# Side-chain edits in a minibinder against peptidyl-tRNA hydrolase

The target was peptidyl-tRNA hydrolase from Actinomycetes.

Target sequence: MCCGCWRRNSLSVVDAEERVLPLVVRVERASPPTRTDALEAAARAVLFMVTTDEPEWRSAVDAWQGNRIRKVVRRARGAEWRRAEALPGLTVSQGSAEVRVYPPIPLDEWPRDLSRLQVSGTELADPEAPGAAHGAVVLLAPDVVMTAGKAMAQAGHAAQLGLWSLPDDVAGAWAAEGFPLAVRTASPAQWLAAVESGAPVVHDAGFTEVTPGSATATFVYPAAVSAE

Starting binder: GADVDFDRVPLFGISRDDPALFEDIRAFAREAGPNATLKYARLDGDDLTLSFALREPGASPDDPKQILIATLTRIPQ

Folding the sequences together gives this model.
């Protein structure tokens, strides 16, 4: 039955298997990326995937966004990275970091070249404090300690919520520029101001080192963040 | 179902000041049935995409068995 002013083109029913968005960060032993570059690359990678026009990927993203929208970060180096690159996906470069994102995949259907990658050892550092930032900013909660892998997933989630919260014209302009963004740890004052302004807030589900239900990240646009 | 909280549903390309569109979406949610929960809506030009989580009757809305994806095109007035 058609609802008033609309013609129904298609109805698709798919199994609600939990799809998980894979992210693979390149971590070579001799030259690991900085933590901030990896977080920024991961957040941009999520945004490129969720806005994809590729028909098969669009379908996977739509199904994933209708459910729990879980993300998992794996690390790869050398031959592991080359095998990951051979799978259909998108690589985003940000400074010293490369992150490859894939369409959301049911947990039991992950390609072996992704499912075998390690999660542990994704600990990255910033040798120097990141500089000032303007524009779209993911703010990490002050006083919340996260591994790089966890932080990449949380930053990706904050960017995704940010995209959903923006007016159409702002989101469109941001997308047209390739989703430039920064990830920074908020001061307590910046954090409070963002939350009080109604910025979207990411809460941890309790499967990591942080307290369940903890607020971990938010998104602000436009923003200005002083150098740490 | 038809009881959609648009403040809690991701909306893409949809103005929050469009009550006629929201009523159309509610009508589709009503047609999808009491076990269908709208998870997001996307408007791209005249093309509307709606995604519903489908649960078994009596089951928790947090444990859907299936996802219904509907695509619709605006009929010119």

All structures and effects on binding described here were computed, not measured.

## 1. Leu72Glu and Arg74Gln

With Leu72Glu and Arg74Gln, binding was predicted to be poorer, and the starting binder remained the working design. Both original residues, on the binder's third strand, had packed against target Trp6, with Leu72 also touching Arg8. The variant could not be placed reliably, so the loss of nonpolar cover for Trp6 was only a possible cause.

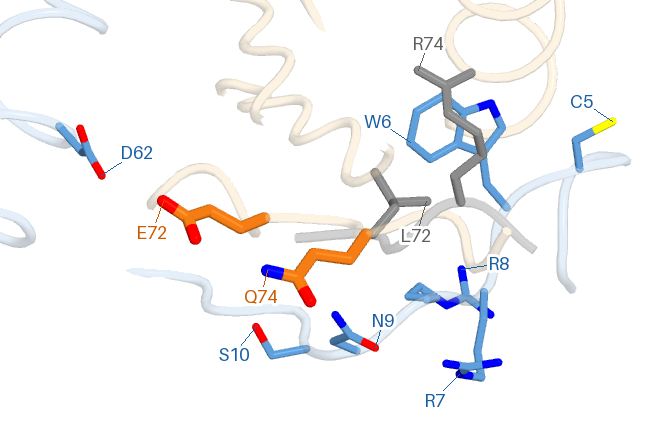
Leu72Glu and Arg74Gln superimposed on the earlier pose near target Trp6 and Arg8, with old side chains gray, new ones orange and target residues blue. In every panel, a dashed line is a polar contact in that particular model; a bond that most other predictions lack is treated as absent in the text.

## 2. Ala27Leu

In the Ala27Leu variant, the predicted interaction was roughly preserved, and the edit was not kept. Ala27, in the binder's first helix, had only grazed target Cys3. Whether the longer leucine reached further was unclear, because its pose was uncertain.

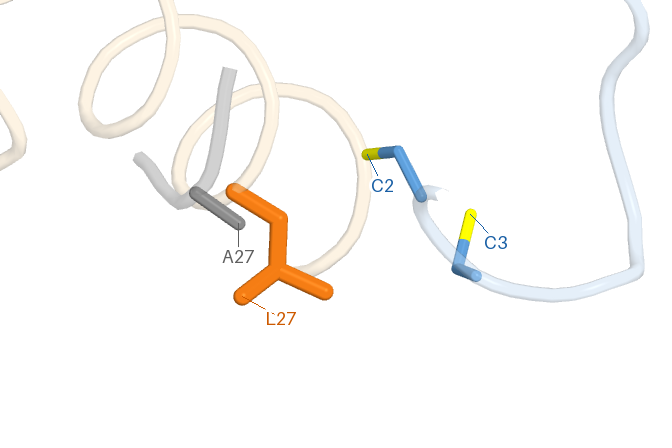
Ala27Leu beside target Cys2 and Cys3.

## 3. Phe12Ala and Gln66Trp

Applied together, Phe12Ala and Gln66Trp favored predicted binding and were carried forward. Shortening binder loop residue 12 gave up most of its contact with target Trp164, which binder Tyr40 now touched while losing its hydrogen bond to target Asp62. On the third strand, Trp66 covered target Val13 and Val14, where glutamine had reached only Val13. A broad ring suits such nonpolar neighbors, but neither edit could be credited alone.

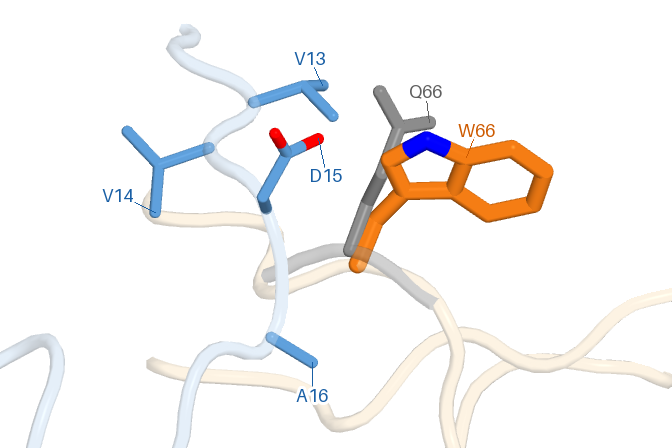
Gln66Trp beside target Val13 and Val14.

## 4. Ser51Phe and Thr71Glu

With Ser51Phe and Thr71Glu, binding was expected to be comparable, and neither was retained. On the binder's second strand, Phe51 exchanged serine's hydrogen bond to the target Asp62 backbone for packing on Asp62 and Gly66. On the third, Glu71 kept the backbone pairing with target Asn9 and Ser10 but lost threonine's additional bond to the Ser10 backbone. Gains and losses may have canceled.

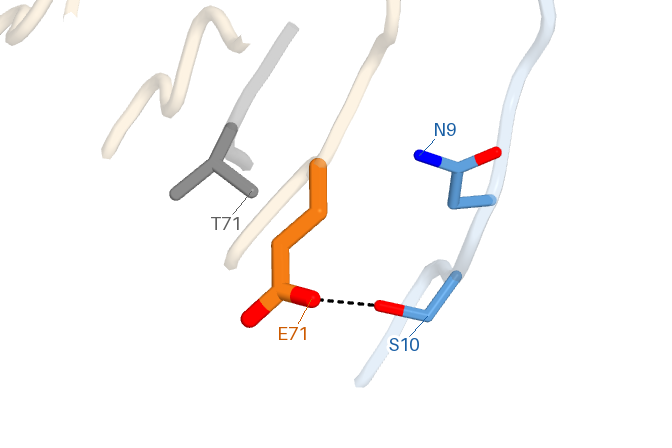
Thr71Glu beside target Asn9 and Ser10.

## 5. Ala12Thr and Ile69Phe

In the variant with Ala12Thr and Ile69Phe, the modelled interaction was weakened, so both were dropped. Binder Ala12 had lain at the edge of target Trp164, while binder Ile69 had paired with the target Ser12 backbone and packed against helical Asp62 and Ala63. Phenylalanine may have fitted that space badly, though the second edit and an unreliable pose left this open.

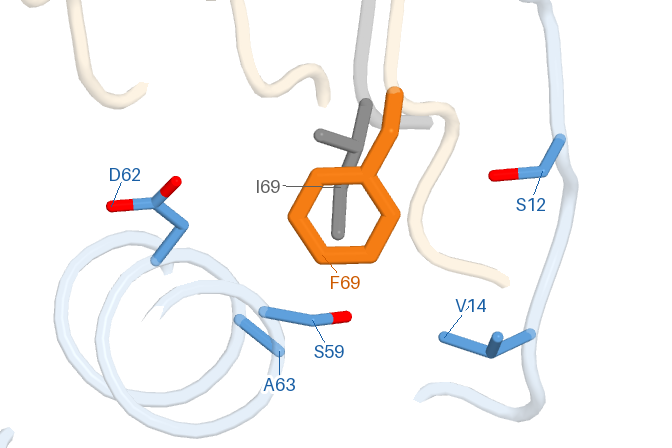
Ile69Phe near target Ser12, Asp62 and Ala63.

## 6. Leu11Tyr and Asp24Ser

Applied to the working design, Leu11Tyr and Asp24Ser disfavored predicted binding and were discarded. Binder loop residue Leu11 had hardly met target Trp164, but Asp24, in the first helix, had both packed against and hydrogen-bonded to target Trp6. Serine might have been too short to do the same; no dependable pose emerged to check this.

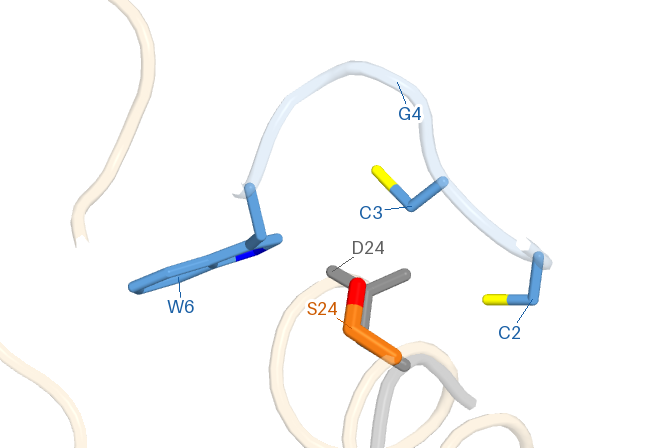
Asp24Ser near target Cys3 and Trp6.

## 7. Tyr40Phe

With Tyr40Phe, binding was predicted to be better, and the edit joined the working design. This residue on the binder's first strand packed on target Gln65 and Trp164 both before and after, so the contacts did not explain the gain. The tyrosine hydroxyl had already lost its bond to target Asp62, and removing it perhaps spared the cost of burying an unpaired polar group.

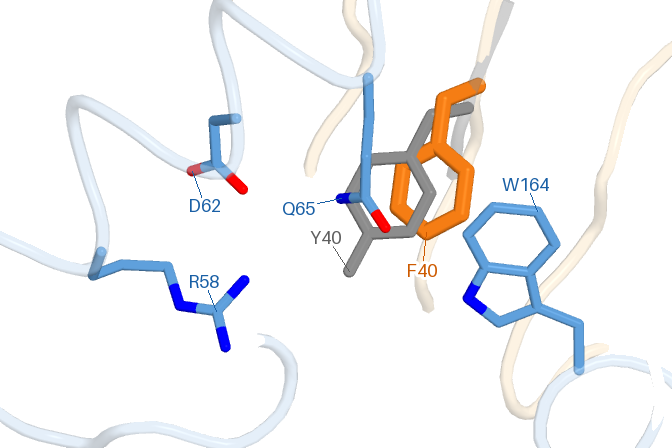
Tyr40Phe near target Asp62, Gln65 and Trp164.

## 8. Asp44Val and Leu72Phe

In the variant with Asp44Val and Leu72Phe, the computed interaction was strengthened, and both were kept. Binder residue 44, on the first strand, had no steady target contact in either form. Phe72 retained leucine's packing on target Trp6 and Arg8 and added Arg7, although binder Arg42 lost a salt bridge to target Asp62. The wider aromatic surface was a plausible, but not isolated, source of the gain.

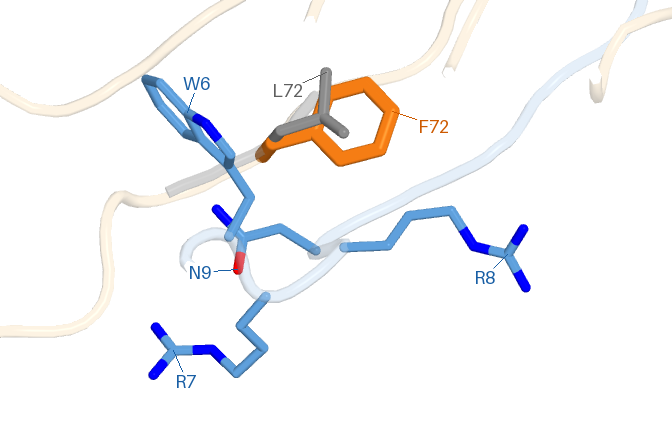
Leu72Phe beside target Trp6, Arg7 and Arg8.

## 9. Ile69Ser

Applied to the working design, Ile69Ser strongly disfavored predicted binding and was set aside. Serine maintained the backbone bond to target Ser12 but no longer packed on Asp62 and Ala63, and nearby binder Ile67 lost contact with target Val14. Strand pairing alone appeared insufficient without a nonpolar side chain filling the space against the target helix.

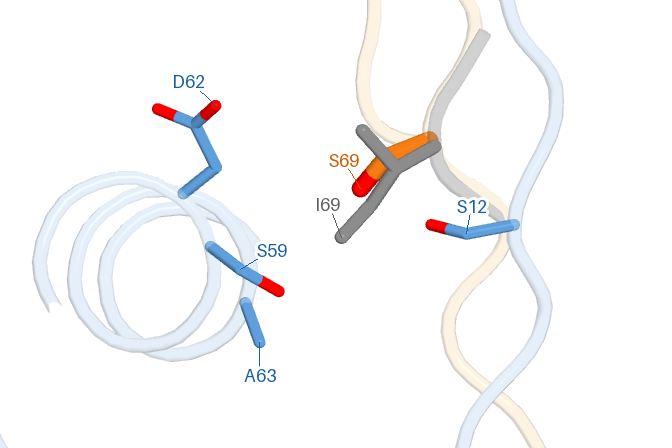
Ile69Ser near target Ser12, Asp62 and Ala63.

## 10. Arg42His and Ile75Thr

With Arg42His and Ile75Thr, binding was expected to be much poorer, and the working design stood. Binder Arg42 had sat near the like charge of target Arg58. Binder Ile75, just beyond the third strand, had paired with the target Cys5 backbone and packed on Cys5, Trp6 and Arg7. A smaller, more polar threonine may have loosened this end, but the pose was unresolved and histidine could also have contributed.

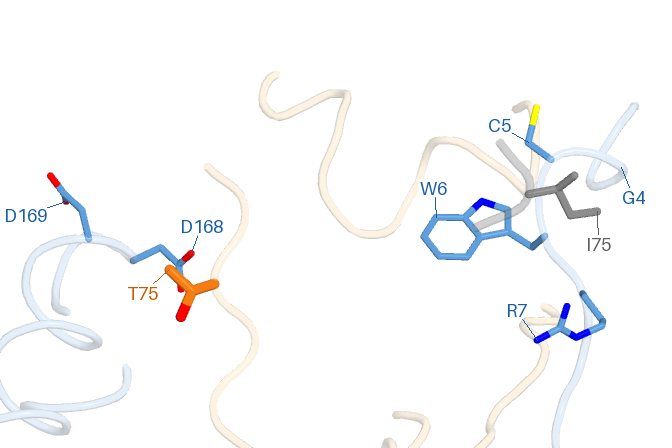
Ile75Thr superimposed on the earlier pose near target Cys5, Trp6 and Arg7.

## 11. Phe28Tyr and Phe40Ile

In the variant with Phe28Tyr and Phe40Ile, the predicted interaction was greatly weakened, and neither edit survived. Binder Phe28, in the first helix, had packed on target Cys3 and Trp6, and binder Phe40 on target Gln65 and Trp164. One edit added a hydroxyl at a nonpolar contact and the other removed a flat ring. Either could have hurt, and no trustworthy pose distinguished them.

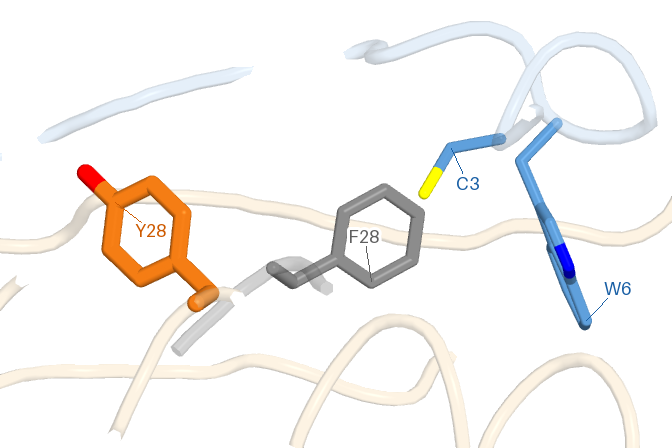
Phe28Tyr superimposed on the earlier pose near target Cys3 and Trp6.

## 12. Thr71Asn

Applied to the working design, Thr71Asn favored predicted binding and was adopted. Asparagine kept the backbone pairing with target Asn9 and Ser10 and a side-chain bond to Ser10. Like glutamate earlier, it lost threonine's extra bond to the Ser10 backbone, so local contacts did not explain the gain. Elsewhere, binder Gly13 gained a backbone bond to target Trp164, and binder Ile67 and Ile69 reached target Ala63 and Ser59, respectively, suggesting closer overall seating.

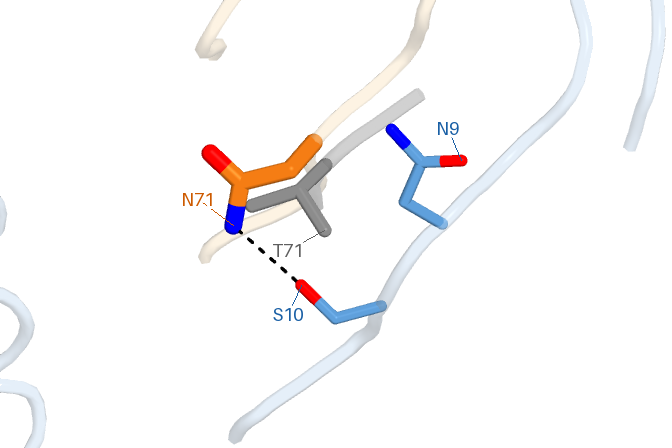
Thr71Asn beside target Asn9 and Ser10.

## 13. Ala70Met

With Ala70Met, binding was predicted to be far poorer, so alanine stayed. On the binder's third strand, Ala70 had merely brushed target Ser10 and Leu11, whereas methionine packed on Leu11. New contacts also formed elsewhere, but the backbone bonds from binder Gly13 and Gly45 to target Trp164 and Asp168 disappeared. The added bulk may have shifted the binder away from that helix.

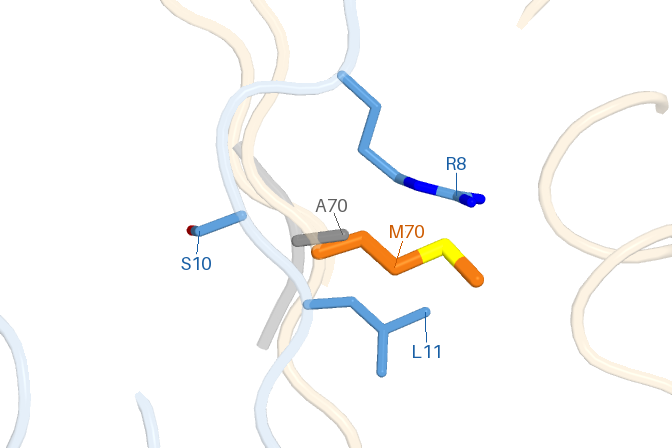
Ala70Met near target Arg8, Ser10 and Leu11.

## 14. Phe28Leu and Ser51Val

In the variant with Phe28Leu and Ser51Val, the modelled interaction was largely preserved, and the working design was unchanged. Binder Leu28 still touched target Cys3 but no longer Trp6. Binder Val51 replaced a hydrogen bond to target Asp62 with packing, and binder Arg42 regained its salt bridge to that residue. These compensations may have masked any cost of the smaller leucine.

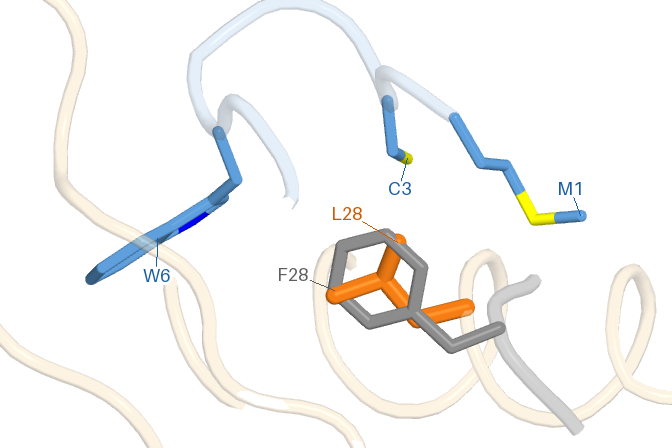
Phe28Leu near target Cys3 and Trp6.

## 15. Leu11Trp and Thr49Lys

Applied to the working design, Leu11Trp and Thr49Lys strongly disfavored predicted binding and were not kept. Binder Trp11, like leucine, scarcely touched target Trp164. Lys49, on the binder's second strand, added a salt bridge to threonine's packing on target Asp62, but brought its charge near target Arg58. Binder Ser51, Ile67 and Ile69 each lost a contact with that helix. Repulsion or crowding may have outweighed the new ion pair.

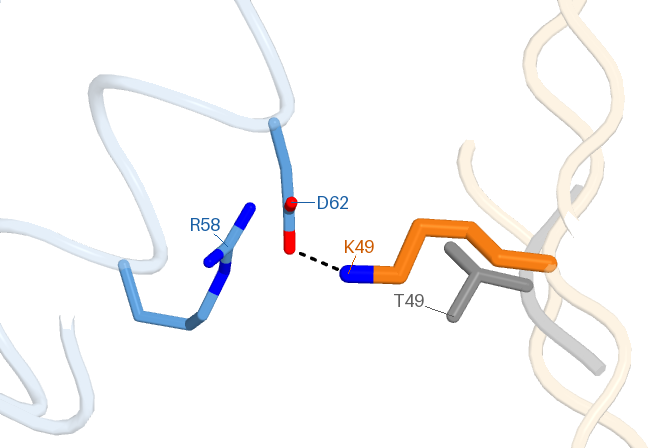
Thr49Lys near target Arg58 and Asp62.

## 16. Leu11Glu and Val44Ser

With Leu11Glu and Val44Ser, binding was expected to be poorer, and both were left out. Binder residue 11 remained on the fringe of target Trp164, while binder residue 44 lost a faint contact with target Asp168. The backbone bond between binder Gly13 and target Trp164 also vanished, which hinted at an indirect effect on that binder loop.

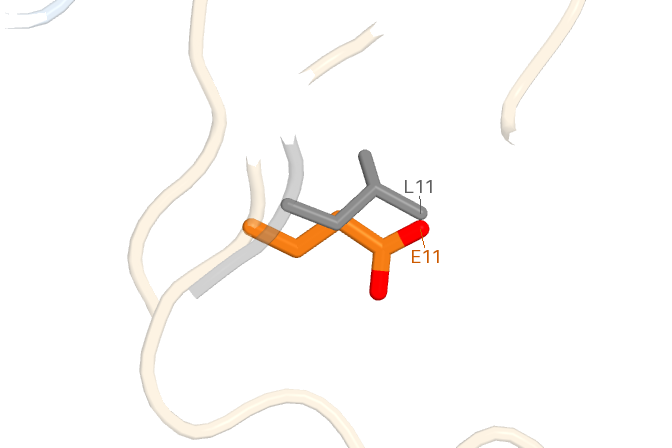
Leu11Glu, with no target residue close enough to be drawn.

## What the target wants from a binder

The best design came from variant 12 and carried Phe12Ala, Tyr40Phe, Asp44Val, Gln66Trp, Thr71Asn and Leu72Phe. It was predicted to bind far better than the starting binder, with a confidently modelled interface.

Final binder: GADVDFDRVPLAGISRDDPALFEDIRAFAREAGPNATLKFARLVGDDLTLSFALREPGASPDDPKWILIANFTRIPQ

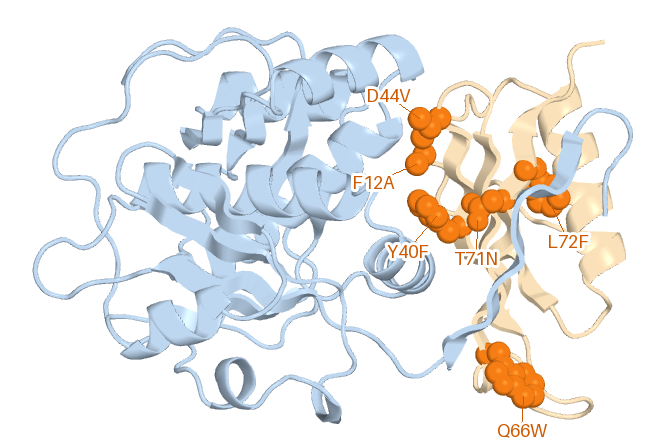
The final complex, with the target pale blue, the binder pale orange and side chains that differ from the start as orange spheres.

The predictions favored a binder whose residues 65 to 75 paired, backbone to backbone, with the target segment from Cys5 to Ala16. Along this stretch, single edits supported nonpolar isoleucine at 69, small alanine at 70 and asparagine at 71. Aromatic Trp66 and Phe72 spread over the target strand, although each arrived with another edit.

Target Trp6 was surrounded by binder Leu21, Asp24, Phe28, Leu48, Phe72, Arg74 and Ile75, a mostly nonpolar enclosure in which Asp24 supplied a hydrogen bond. Target Trp164 was met by binder Pro10, Ala12, the Gly13 backbone and residue 40, where phenylalanine was preferred to tyrosine.

The predictions argued most clearly against serine at binder position 69 and methionine at 70. Paired edits also cautioned against smaller or more polar side chains around target Trp6, replacing binder Leu11, and adding positive charge beside target Arg58.